# A helical minibinder against a bacterial methyltransferase domain

A glutamate in a loop of the target offered a negative charge amid a largely nonpolar binding site. The target was a bacterial methyltransferase type 11 domain-containing protein, and the binder was a two-helix design of 63 residues. Nothing was measured: all structures and effects on binding came from computational prediction.

Target sequence: MIILGLLQKYLQQDKVSRICEFGGGDSCFYEGFRKIYNKAYYKVLDNSTKGVDLFNNKYKNTPPFLQDAQICNLLIDLPKAELTFDIVFSAGLIEHFDKYHTQTMIKRHFDFTKDNGIVLITYPTPTLLYRIIRKFAEILKVWKFHDERALFFDEVHDSAKEYGELLARKLNFAIGLTQEVLVYKKIKENK

Starting binder: QSPFGDGRRVVRNFFRGLRDFLRALRDYGRGAPLEDLRAAFLRYLAAYFRLRRYLMWRAFNEN

In silico complex, binder last:
């Protein structure tokens, strides 16, 4: 499955000028996006100073209109009205919150997205292998240092469907490492 | 180019970590300290999360 190819079906290269990654730190996805959307501005929003600094230092000798990473607490901070994005996505983010804050984080993706823009969210699903590994971690008292909770489709979709129309649901299968990818089109806000 | 280097190495380290954890479990059953079992599992868990992240990156960029 090629997620970047899927995104091009919904937003062609010439229609994408601004892309935002939530929780990306020093981002492993940026260069793939750059290849496909070679003129777009790419923003990383993360609460990790170390990751943000590593990203900005890595690209410090490139034009500043191409990319930037910025410290942001997405539970609290909202976008300035004119600074929204054509694509907003996260990979491995929303599962690190309790149910209430997961709902807030899902809504935040849409808050940062332009009307008719694209939101993409990925998260792990609770497979048998995941549950076995989790149980061993709990028995050995080491999981308490990881605040992840695996998510079912219904939890994510029930929160997201108020703000966006589901365009695609893809299951990226690997044994015990199954991840779900959801693609939404943001519903136009009526004001 | 993958930011994870050789993806086969990521997969291999996951299975090596599993093997080493299973050996540590056997050794614990034979009287080895619990700390050794915990350490082996922590290494396995790190390899598991790295493999998970690699597979998501691969889903974005490859078939």

The binder's second helix ran from a hydrophobic patch around target I133 and L140, past that glutamate, E148, to the target's N-terminal residues. Each trial made substitutions in the incumbent, the best design so far.

## 1. Positions 38 and 61

Changing R to Y at position 38 and N to Y at position 61 was predicted to diminish binding. Both sat in the second helix. Binder R38 had hydrogen-bonded to the backbone of target L140, whereas its replacement only rested against target V142. Binder Y61 gained packing against target L4, F29 and G32 and a hydrogen bond to the F29 backbone, but binder L37 and F60 let go of target L140 and L4, respectively. The losses apparently outweighed the gains.

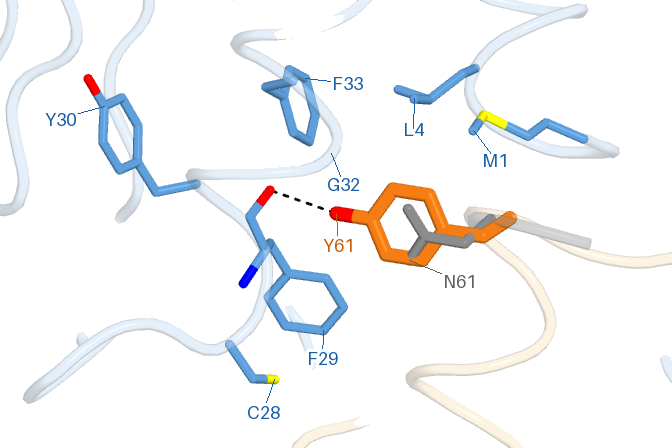
N to Y at position 61, with the old side chain gray, the new one orange and target residues, including L4, F29 and G32, blue. Throughout, dashed lines are the polar contacts of just the one model drawn; the discussion ignores those that don't recur across predictions.

## 2. Positions 52 and 57

A large drop in predicted binding followed R to V at position 52 and W to M at position 57. No reliable complex emerged. Binder R52 had formed a salt bridge with target E148, and binder W57 had lain against target C28 and F29, hydrogen-bonding to the C28 backbone. Neither new side chain could supply those polar interactions, so either may have contributed.

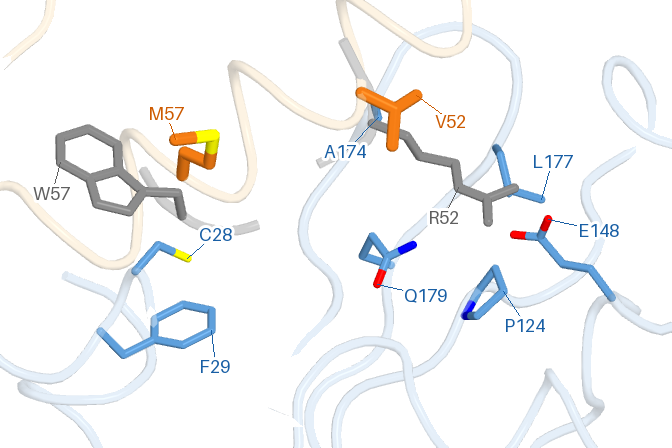
R to V at position 52 and W to M at position 57, with target C28, F29 and E148.

## 3. Positions 52 and 62

R to S at position 52, with E to I at position 62, was predicted to diminish binding. The binder's placement was uncertain. Its E62, in the C-terminal tail, had only grazed target M1 and I2, making the arginine the likelier loss. Serine lacked both the charge for target E148 and the length to cover target P124 and L177.

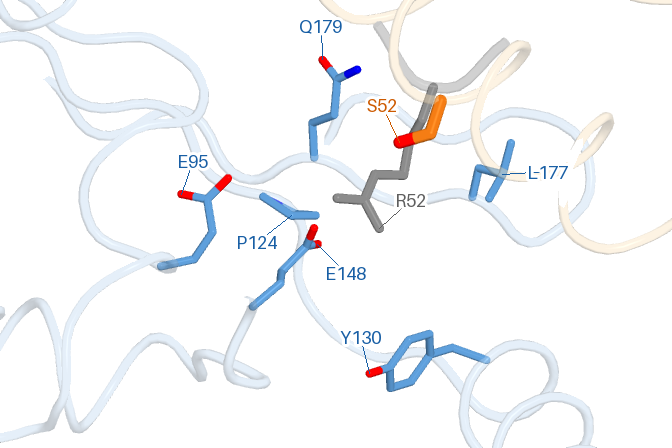
R to S at position 52, with target P124, E148 and L177.

## 4. Positions 41 and 49

Together, F to L at position 41 and F to N at position 49 sharply diminished predicted binding. The model found no convincing arrangement. In the second helix, binder F41 had spread across target I133, F136, A137, L140 and V142, while binder F49 had met target W143 and H146. Losing both rings probably removed too much nonpolar surface.

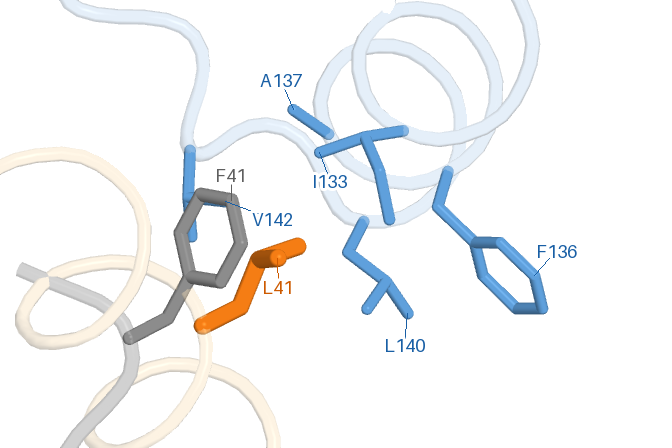
F to L at position 41, with target I133, F136, A137, L140 and V142.

## 5. Positions 41 and 59

Pairing F to L at position 41 with A to V at position 59 was predicted to diminish binding greatly. Again the complex was ill defined. The recurrence suggested that leucine was too small for the patch around target F136. However, binder A59 had made a backbone hydrogen bond with target I3, and a β-branched valine might have disturbed that end of the helix.

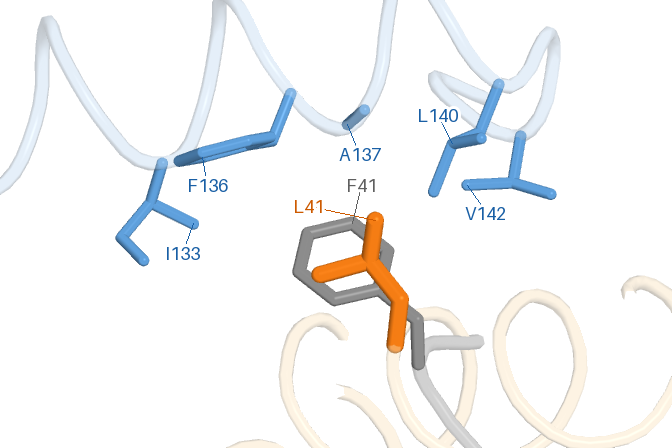
F to L at position 41, beside target I133, F136 and L140.

## 6. Positions 51 and 59

L to V at position 51 and A to H at position 59 were predicted to boost binding. The shorter residue at 51 traded target L177 for I175, and binder F14, in the first helix, came against target L129 and I175. Binder H59 kept the backbone bond to target I3 and extended to I2, K170, N172 and V181. Closer approach of the first helix or wider coverage by histidine could have explained the gain. Both substitutions entered the incumbent.

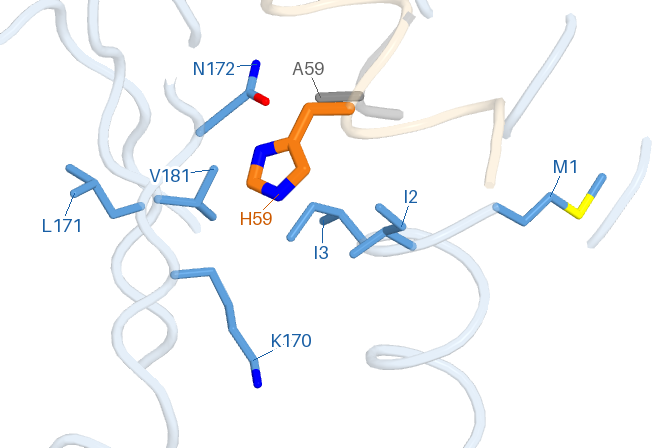
A to H at position 59, with target I2, I3, K170, N172 and V181.

## 7. Positions 4 and 25

Predicted binding diminished with F to M at position 4 and L to T at position 25. Binder F4, in the N-terminal loop, had rested on target C28, and binder L25, in the first helix, had brushed target F136. Neither replacement held a lasting contact, suggesting that even peripheral nonpolar groups contributed.

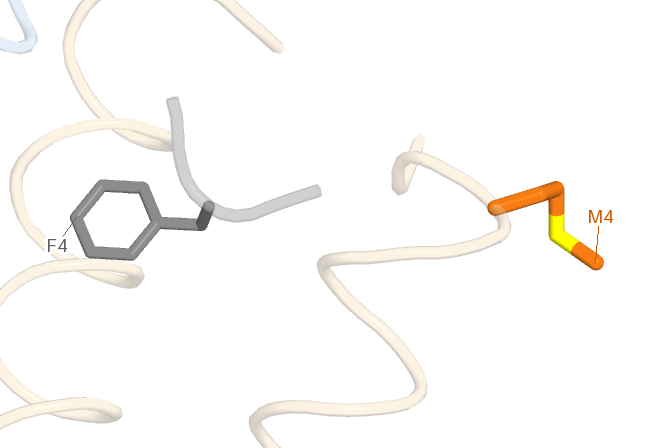
F to M at position 4, with the old binder laid onto the new pose and no target residue near enough to draw.

## 8. Positions 48, 59 and 60

Y to I at position 48, H to S at position 59 and F to D at position 60 were predicted to diminish binding severely. No dependable pose remained. Binder Y48 had bridged target I133 and L177, and binder F60 had nestled among target I3, L4, F29, F33, F89 and L120. A charge in that hydrophobic pocket would be costly, although shrinking positions 48 and 59 may also have mattered.

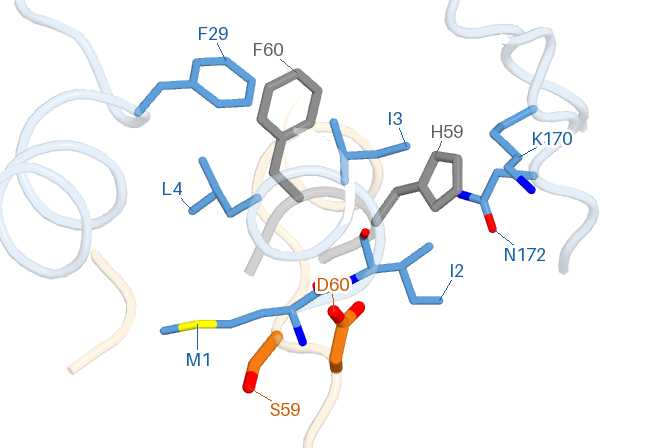
F to D at position 60 and H to S at position 59, laid onto the earlier design's pose, with target I3, L4, F29 and K170.

## 9. Positions 11, 18 and 56

The combination of V to I at position 11, L to Q at position 18 and M to Y at position 56 boosted predicted binding. In the first helix, binder I11 only skimmed target I175, as valine had, and binder Q18 came lightly against target L129. Binder Y56 kept methionine's contacts with target A91, G92, T122 and Q179, exchanged Y123 for F29, and added a backbone hydrogen bond to Q179, as did binder R52. The most visible change was at 56, but its contribution was not isolated. All three were carried forward.

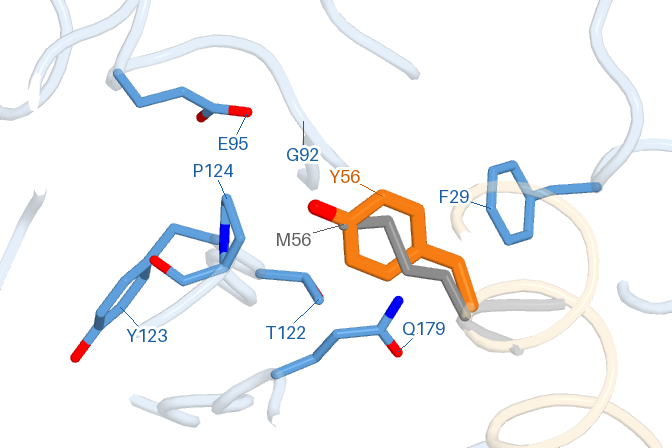
M to Y at position 56, with target F29, G92, T122 and Q179.

## 10. Positions 51, 56 and 59

V to L at position 51, Y to M at position 56 and H to F at position 59 were predicted to diminish binding substantially. Binder L51 returned to target L177, and binder F14 lost target L129, I133 and I175. Binder M56 gave up target A91 and G92, while binder F59 added target L171 and V181. The withdrawal of F14 suggested that the first helix was less well seated.

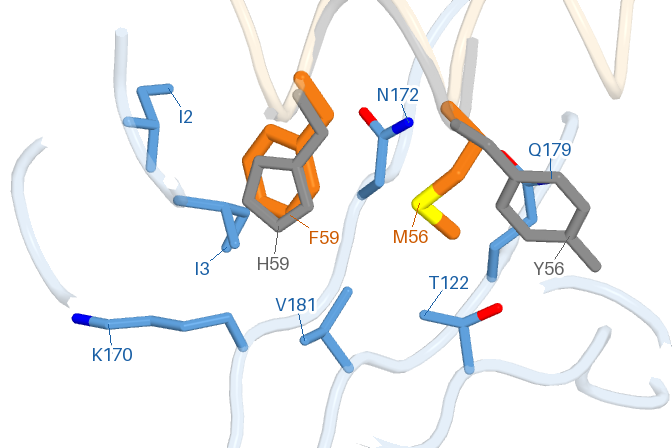
H to F at position 59 and Y to M at position 56, with target I3, T122, K170 and Q179.

## 11. Positions 51 and 60

With V to Y at position 51 and F to V at position 60, predicted binding fell steeply. The binder could not be placed with confidence. Tyrosine may have crowded target I175, and valine probably left much of the pocket at target F29, F33 and F89 empty.

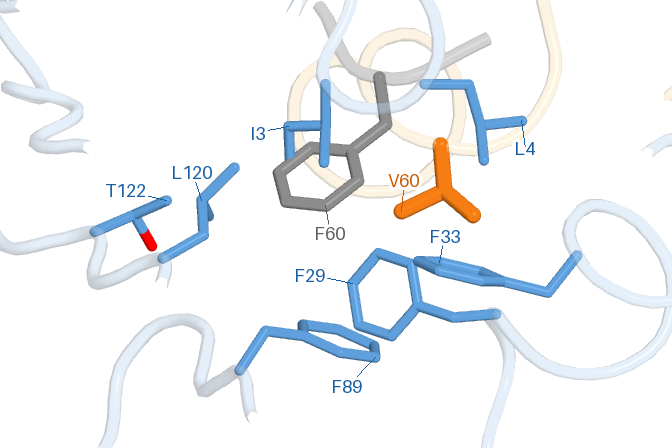
F to V at position 60, with target F29, F33, F89 and L120.

## 12. Positions 56 and 59

Y to M at position 56 and H to F at position 59 left predicted binding essentially unchanged. Binder M56 and F59 retained the backbone hydrogen bonds to target Q179 and I3, respectively, and the phenyl ring covered much the same surface as histidine. The incumbent stayed.

This variant differed from that of trial 10 only in keeping V51, which tied the earlier drop to leucine in this background. The smaller valine plausibly let binder F14 settle against the target.

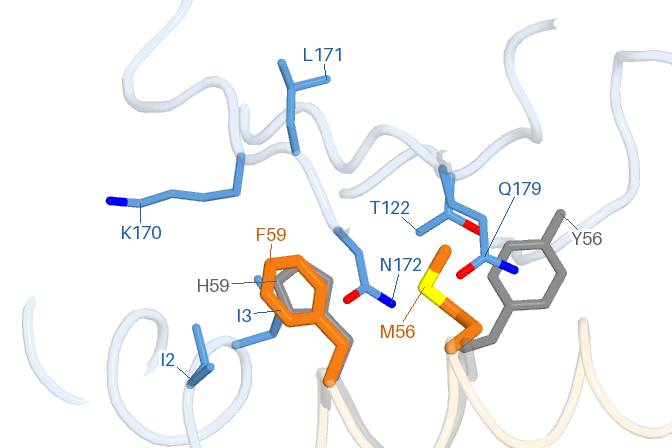
Y to M at position 56 and H to F at position 59, with target I3, T122, L171 and Q179.

## 13. Positions 49, 52 and 61

Binding was predicted to diminish markedly with F to R at position 49, R to Q at position 52 and N to D at position 61. Binder R49 abandoned target W143 and H146 and merely grazed D147. Binder Q52 still reached target E148, but through a neutral hydrogen bond. Binder D61 gained a backbone bond to target M1, which apparently could not offset the lost aromatic packing and salt bridge.

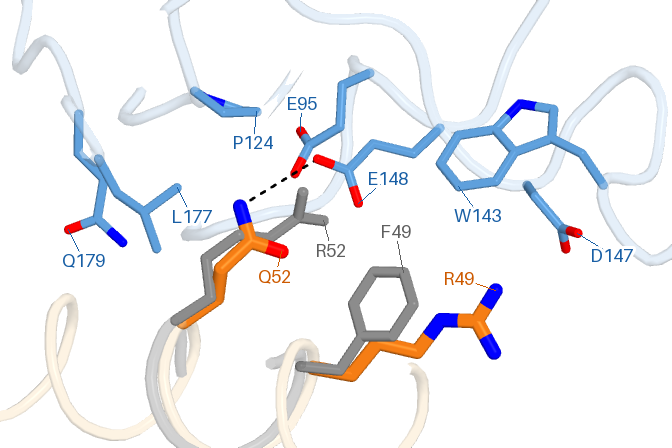
R to Q at position 52 and F to R at position 49, with target W143, D147 and E148.

## 14. Positions 57 and 60

W to I at position 57 and F to V at position 60 greatly diminished predicted binding. No credible complex formed. Isoleucine had no indole NH to offer the backbone of target C28, and valine probably underfilled the neighboring pocket. Both were also β-branched, which tends to destabilize a helix.

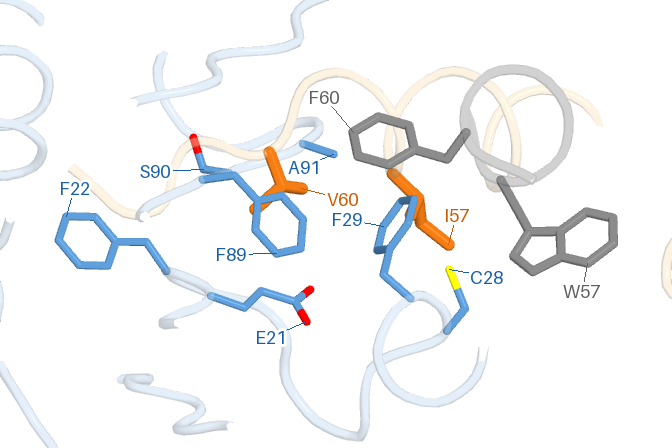
F to V at position 60 and W to I at position 57, laid onto the earlier design's pose, with target C28, F29 and F89.

## 15. Positions 60 and 61

F to M at position 60 and N to D at position 61 were predicted to diminish binding strongly. Binder M60 touched target M1, I3, F29 and F33 but lost F89, L120 and all contact with L4, including the backbone hydrogen bond. Binder D61 scarcely met the target. Nonpolar character alone seemed insufficient at 60, though the added charge at 61 could have shared responsibility.

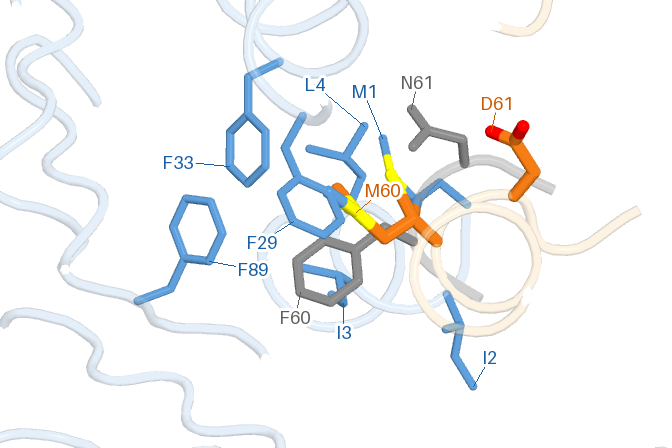
F to M at position 60 and N to D at position 61, with target I3, L4, F29, F33 and F89.

## What the target favored

The best design came from trial 9 and carried I11, Q18, V51, Y56 and H59. Its modelled interface was confident, and it was predicted to bind far more strongly than the starting binder.

Final binder: QSPFGDGRRVIRNFFRGQRDFLRALRDYGRGAPLEDLRAAFLRYLAAYFRVRRYLYWRHFNEN

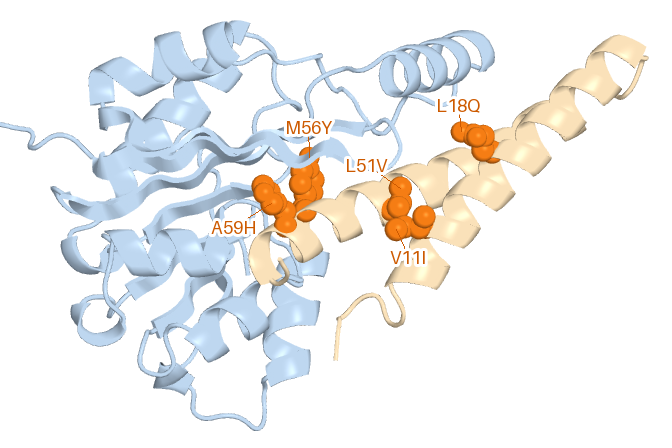
The final complex, with the target pale blue, the binder pale orange and side chains that differ from the start as orange spheres.

The predictions favored aromatic anchors along the binder's second helix: F41 on the patch around target F136, F49 against target W143 and H146, W57 at target C28, and F60 in the pocket lined by target F29, F33 and F89. Between them, they favored arginine at 52, long and positively charged, opposite target E148. Every variant that replaced one of these fared worse, although each also carried other substitutions.

At binder position 51, compact valine was preferred to leucine and went with packing of binder F14 against the target. Positions 56 and 59 were more permissive, with methionine and phenylalanine together doing about as well as tyrosine and histidine. The predictions argued against shrinking the aromatic anchors, putting charge into nonpolar sites, neutralizing position 52 or adding bulk at 51.